Researcher: The target is a PhnB-like domain-containing protein: MHPIPYVFFKDQCRPAFERYGQTFGAPPEFMNFADMPDETRAQMPNMPTDAVMHGAVRIGEGWLYGSDDPSGETPAMNGVNIHVELDDEAETRRVWDALSEGADIRMPLEPTFWAPLFGTMTDRFGVRWMIAQKPDQPA

The starting minibinder is: GDEKLKKALKKLFEEYMIQAFLAYRKAKNKEELKKAMKIIMERAKKRAKDIADSSSSDDSEELKDKFLKVLKSLMDWLIEKIQ

Folding the sequences together gives this model.
């Protein structure tokens, strides 16, 4: 079994997961508030019509899940990062550039003593990432 | 008048709605989904009963029954949606 991060957004799940799908190569899947039964929607009168009730996007061999928070009280992501390791420099830089547009860069993507490239940011949707290039490890 | 109870049931609904969506993603077919939904509903009934029983609200049974009805409606919708 593998852990699957489940991220709550105030209202950014759809644009975030669309960006992640473009970045990681598979379109996201959404359960939309607007498609819910009438009696379910009536129980959440303050939910935006474009809200995502459940979203999923594939990242490599794993998944990222998320929702827009129906309470509207989701705090900023803190103390957690999604860590992704890419196979080579070109893919690492491509993924970094795609995720870092409009981001708050915490550590720029640079060589370190433990990884050929490593960087950290909070993306424009509030998700905290740690992006690394895998070291060369011949079979 | 029943603000505390309504808030607790709303939070419970949000939790069980996510569980229903996760079951929908994992199920291979309607039969598997129906089995998962039955288990989820039984758990939701127990949790909702505990919340209602701890409330001094005159409307606690009615609010509990409404919660369970709405959750069942969502579950039925997901069952019809699966291919």
């Amino acid at each position: 079994m593998h852990p699957i991060p489940y991220v709550f957004f105030k209202d950014q799940c759809r644009p975030a997961f669309e960006r992640y799908g473009q970045t990681f190569g598979a379109p996201p899947e959404f359960m939309n508030f607007a498609d819910m039964p009438d009696e379910t929607r009536a129980q959440m009168p303050n939910m935006p019509t474009d809200a995502v009730m459940h979203g999923a996007v594939r990242i490599g061999e794993g998944w990222l899940y998320g929702s827009d928070d129906p309470s509207g009280e989701t705090p900023a992501m803190n103390g957690v990062n999604i860590h992704v390791e890419l196979d080579d420099e070109a893919e690492t830089r491509r993924v970094w550039d795609a995720l870092s547009e409009g981001a708050d860069i915490r550590m720029p993507l640079e060589p370190t003593f433990w990884a050929p490239l490593f960087g950290t940011m909070t993306d424009r949707f509030g998700v905290r990432w740690m992006i690394a290039q895998k070291p060369d490890q011949p079979a | 008048g029943d603000e505390k109870l309504k808030k607790a049931l709303k939070k419970l609904f949000e939790e069980y709605m996510i569980q229903a969506f996760l079951a929908y993603r994992k199920a291979k077919n309607k039969e598997e989904l129906k089995k998962a939904m039955k288990i989820i509903m039984e758990r939701a009934k127990k949790r909702a009963k505990d919340i209602a029983d701890s409330s001094s609200s005159d409307d606690s049974e009615e609010l509990k029954d409404k919660f369970l009805k709405v959750l069942k409606s969502l579950m039925d919708w997901l069952i019809e949606k699966i291919q």

Where do they meet?

Modeller: Binder helix 1 lies against target strands bearing Y6, F8, E29, M31, M53, H54 and Y65, while helix 3 mainly meets the target's D35 to Q43 stretch. All structures and binding effects here are computed, not measured.

Researcher: Would you expect F21T+S73F to help this binder engage the target?

Modeller: No, it is predicted to hinder engagement severely. Binder F21 originally nestles among target M31, M36, M53 and H54, and S73 hydrogen-bonds to target E39. The variant cannot be placed reliably, so its contacts are unknown, and either swap could be responsible.

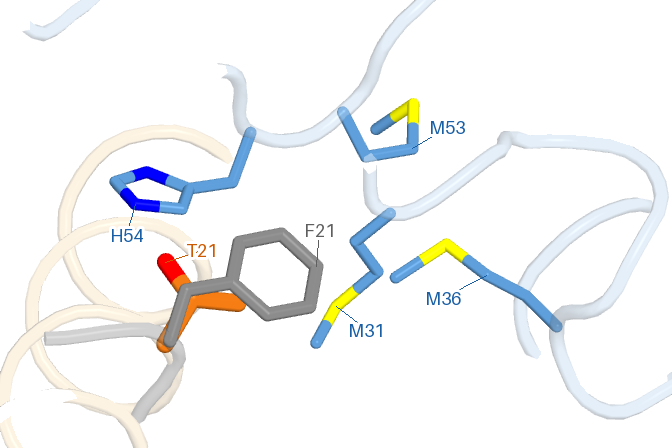
F21T beside target M31, M36, M53 and H54, with the old side chain gray, the new orange and the target's residues blue. These views use one predicted model apiece and draw its polar contacts as dashes; the text counts only contacts that most of the models share.

Researcher: If R25H+V70I were built, would it beat the starting design?

Modeller: Probably not; it is expected to fall short. Binder H25 hydrogen-bonds to target E29 and Y65 and touches W63, but lacks arginine's salt bridge to E29 and packing against H54 and A56. Binder I70 trades target T40 for E39. Histidine's shorter reach may matter.

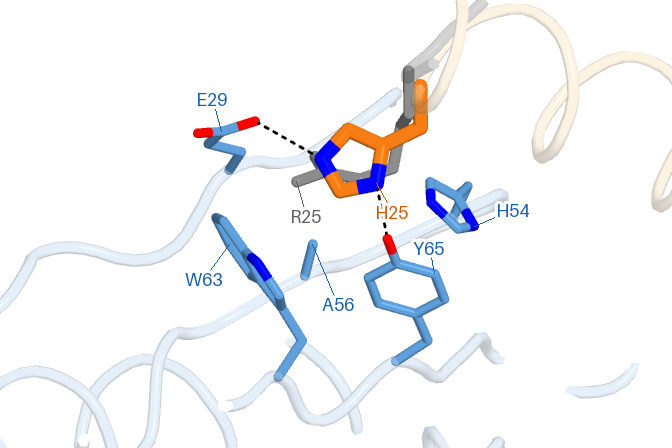
R25H with target E29, H54, A56, W63 and Y65.

Researcher: Does K10H+F13Q+I18M+Y24K make the binder less effective?

Modeller: Yes, less effective, as modelled. Binder position 13 loses target T40, and position 18 loses target F8. Binder K24 still meets target M31, but binder W77 and K81 no longer do. Thinner hydrophobic contact is a plausible cause.

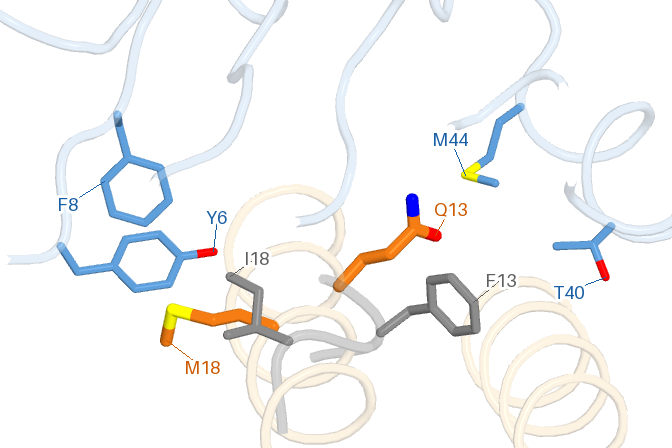
I18M and F13Q with target Y6, F8, T40 and M44.

Researcher: Would K66Y+W77R outcompete the starting design?

Modeller: No, it is predicted to lose. Binder W77 spans target M31, D35, M36 and P37, whereas arginine manages only P37 and a hydrogen bond to the D35 backbone. New contacts with target Q43, including a hydrogen bond from binder Y66, apparently cannot replace the broad ring.

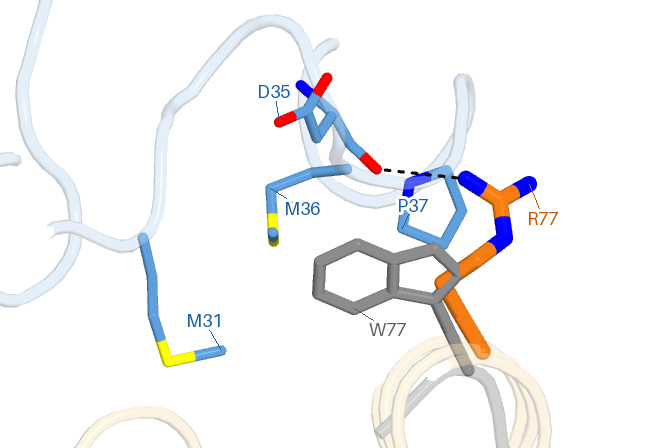
W77R with target M31, D35, M36 and P37.

Researcher: What's the binding outcome of L74F+L78V?

Modeller: A predicted improvement, making this the current lead. Binder F74 rests against target M36 and T40, which leucine only grazes, while V78 gives up a faint contact with target M31. The larger ring probably fills spare room, though neither swap appears alone.

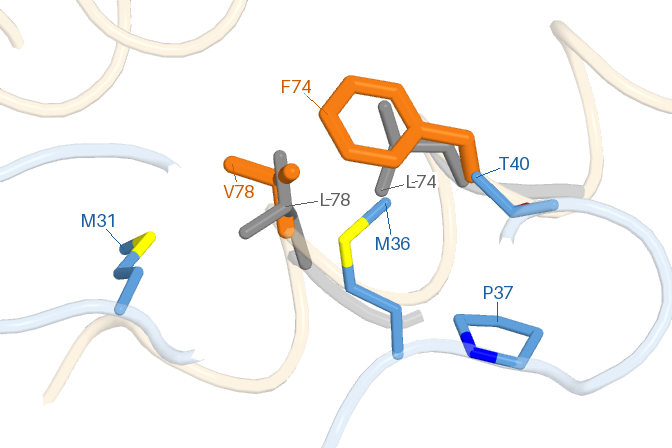
L74F and L78V with target M31, M36, P37 and T40.

Researcher: Would you expect K10R+R25E to help engagement?

Modeller: No, modelled engagement seems unaffected, so the lead stands. Binder E25 faces target E29 with a like charge instead of a salt bridge, yet stays against H54 and Y65 and hydrogen-bonds to H54. That bond, and one from binder R10 to the target's Q43 backbone, may offset the repulsion.

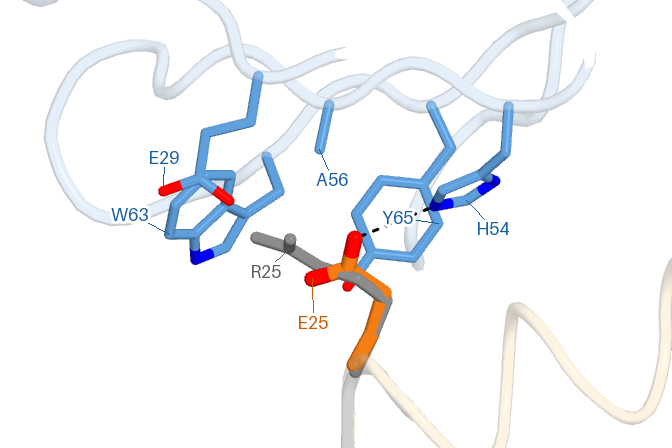
R25E with target E29, H54, A56, W63 and Y65.

Researcher: Assuming E14I+I18F+V70I were built, would it beat the current lead?

Modeller: Most likely yes, by the predictions, and all three swaps carry forward. Binder I14 reaches target P70, where glutamate has no lasting contact. Binder F18 keeps target Y6 and F8 and adds S67 and P70. Binder I70 has the same partners as valine, so the gain plausibly comes from helix 1's wider nonpolar face.

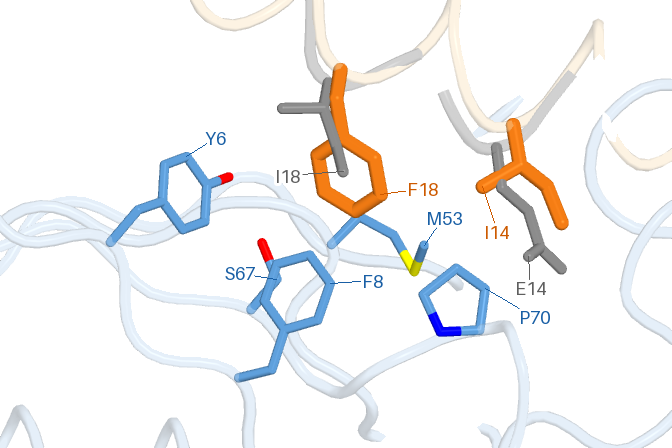
I18F and E14I with target Y6, F8, M53, S67 and P70.

Researcher: Does K10R+K69R render the binder less effective?

Modeller: No, it is computed to be about equally effective, and neither swap is kept. Binder R69 turns a glancing contact with target E39 into a salt bridge, while R10, like lysine, only brushes the target. Competition from water may leave that bridge worth little.

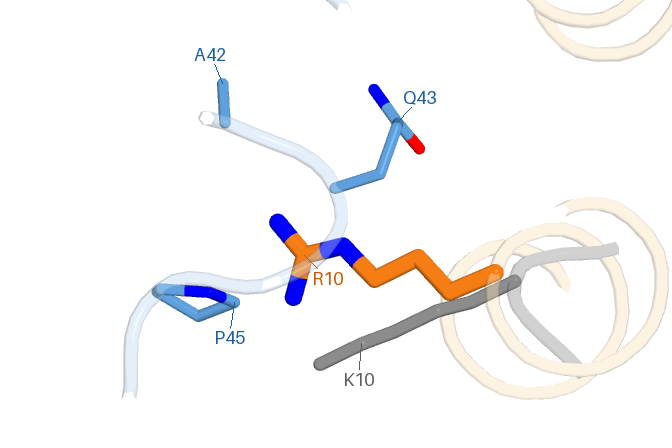
K10R with target A42, Q43 and P45.

Researcher: Would I14L+R25M+F74L+W77Y outcompete the current lead?

Modeller: No, it is expected to lose heavily. Binder L14 keeps target P70, but M25 forfeits the bridge to target E29, L74 scarcely reaches target M36 and T40, and Y77 loses target M31 and the D35 backbone bond. Shrinking two helix 3 side chains together may explain much of this.

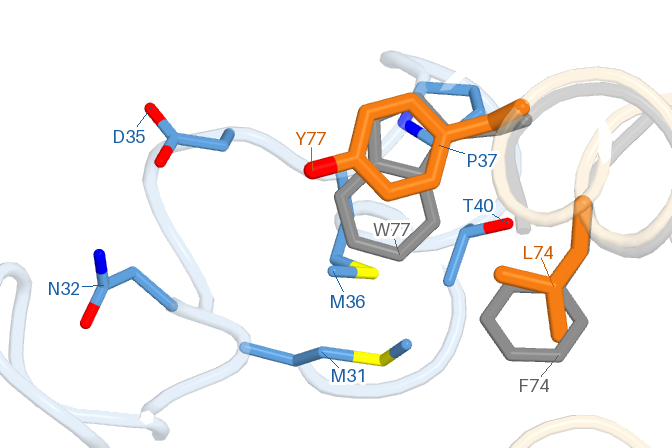
W77Y and F74L with target M31, D35, M36, P37 and T40.

Researcher: What's the binding outcome of F13M+F18R+R25Y+F74Y?

Modeller: A large predicted reduction. No dependable arrangement emerges, so new contacts cannot explain it. In the lead, binder F18 meets target Y6 and F8, and binder F74 meets target M36; a charge or hydroxyl might suit those nonpolar surroundings poorly.

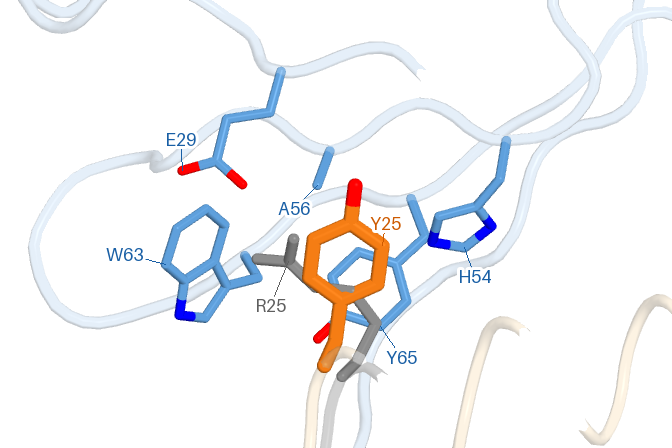
R25Y with target E29, H54, A56, W63 and Y65.

Researcher: Should F13Y+I70S+V78F help the binder engage?

Modeller: No, it should greatly hinder engagement, according to the predictions. Binder Y13 adds a hydrogen bond to target T40, and S70 exchanges packing against target E39 and Q43 for a bond to the E39 backbone. Binder F78 settles onto target M31 while binder W77 and K81 lose it, suggesting crowding. The added bonds seem a poor trade for the packing.

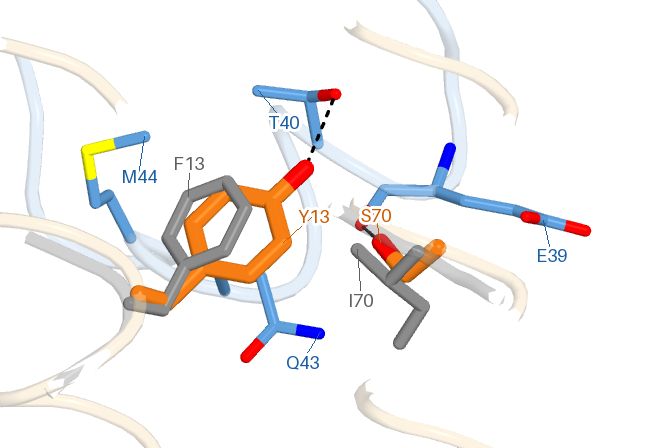
I70S and F13Y with target E39, T40, Q43 and M44.

Researcher: If K10R+R25Q were built, would it beat the current lead?

Modeller: Probably not; they are modelled as even, so the lead stays. Binder Q25 loses the bridge to target E29 but hydrogen-bonds to H54 and still lies against H54 and Y65. Binder R10 remains peripheral. The bridge again looks dispensable.

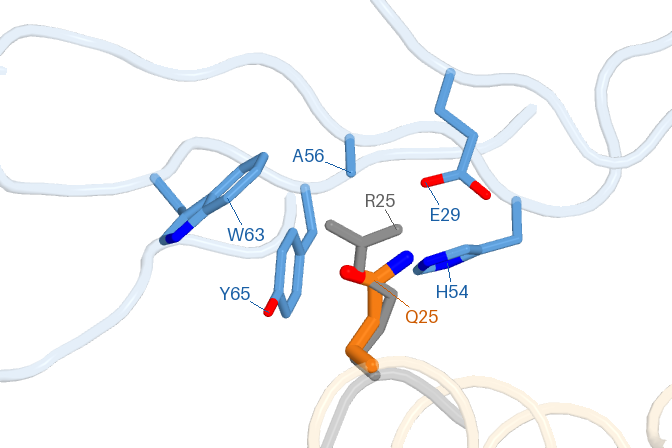
R25Q with target E29, H54, A56, W63 and Y65.

Researcher: Does F13L+Y24F+K69R+I82K make the binder less effective?

Modeller: No, it is predicted to be more effective, and becomes the current lead. Binder L13 keeps target Q43 but releases T40, which binder I70 picks up. Binder F24 stays on target M31, R69 bridges to target E39, and position 82 still has no consistent partner. Binder M17 shifts from target M53 to M36. The contacts single out no cause, especially as the same bridge brings no gain in K10R+K69R.

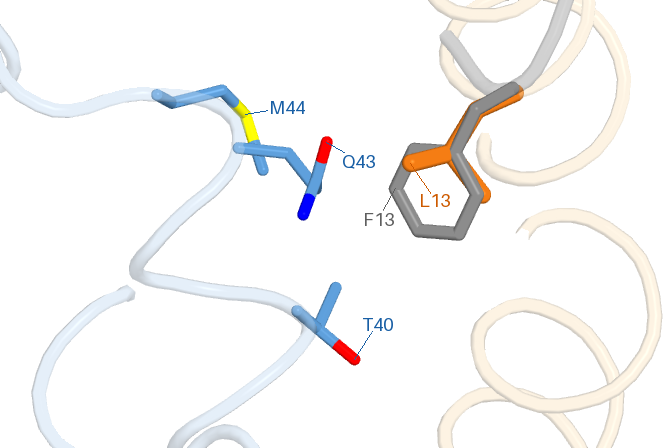
F13L with target T40, Q43 and M44.

Researcher: Would K10E+R25D outcompete the current lead?

Modeller: No, the expectation is that it would lose. Binder E10 drops lysine's hydrogen bond to the target's Q43 backbone. Binder D25 keeps target H54 and Y65 but loses the E29 bridge. Since glutamate and glutamine seem tolerated at 25, aspartate's shortness or the swap at 10 is a likelier cause than the missing bridge.

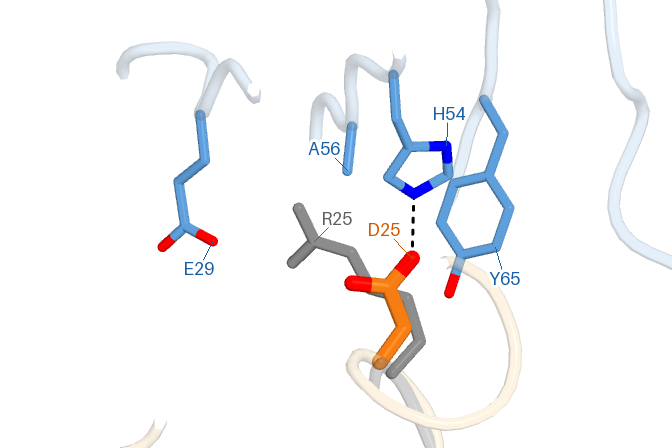
R25D with target E29, H54, A56 and Y65.

Researcher: What's the binding outcome of K10L+F21E?

Modeller: A steep reduction in computed binding. Binder E21 touches target M31, M53 and H54 as phenylalanine does, but burying a charge between methionines is probably costly. Binder L10 also loses the bond to target Q43, and binder F18 slips off target S67 and P70.

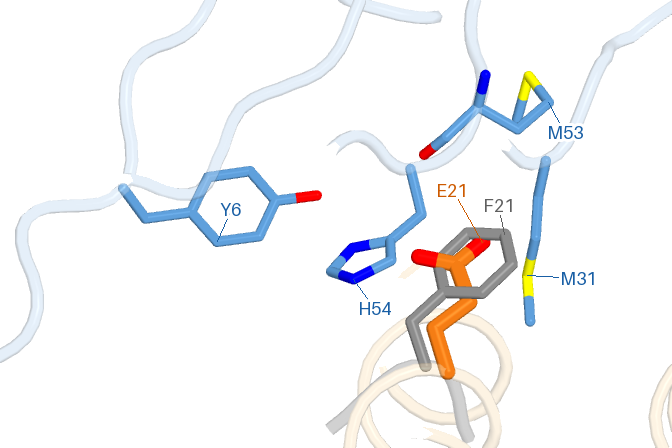
F21E with target Y6, M31, M53 and H54.

Researcher: Would you expect I14V+K66Y+I70W to help engagement?

Modeller: No, predicted engagement falls sharply. Binder V14 no longer reaches target P70. Binder Y66 and W70 hydrogen-bond to target Q43 and the T40 backbone respectively, but binder K10 and L13 lose their hold on target Q43, and binder M17 loses target M36. The bulky newcomers may displace their neighbours.

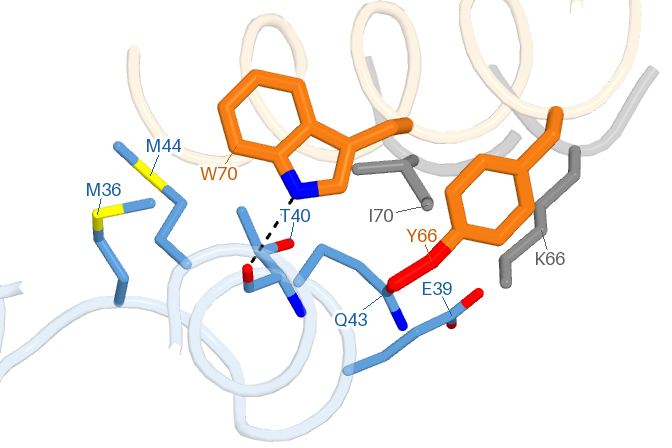
I70W and K66Y with target M36, E39, T40, Q43 and M44.

Researcher: Which design comes out best overall?

Modeller: The one carrying L74F+L78V, E14I+I18F+V70I and F13L+Y24F+K69R+I82K. Its interface is confidently modelled, and it is predicted to bind far better than the start: GDEKLKKALKKLLIEYMFQAFLAFRKAKNKEELKKAMKIIMERAKKRAKDIADSSSSDDSEELKDKFLRILKSFMDWVIEKKQ

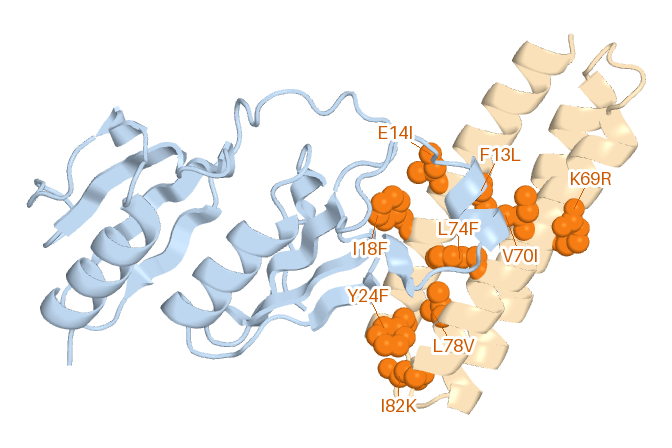
The final complex, with the target pale blue, the binder pale orange and side chains that differ from the start as orange spheres.

Researcher: What does this target want from a binder?

Modeller: The predictions favor a broad, closely fitted nonpolar face, though grouped swaps leave individual roles inferred. On the binder, that means aromatics at 18 against target Y6 and F8, at 21 between target M31 and M53, and at 74 against target M36 and T40, plus tryptophan at 77 across target M31 and D35 to P37. Isoleucine suits binder position 14, beside target P70, and position 70, along target E39, T40 and Q43.

Binder position 25 seems to want a fairly long polar side chain against target H54 and Y65, with the salt bridge optional. The predictions disfavor designs that put charged or small polar residues in the nonpolar core, shrink the rings at 74 and 77, or add bulky aromatics at 70 or 78, even when new hydrogen bonds come with them.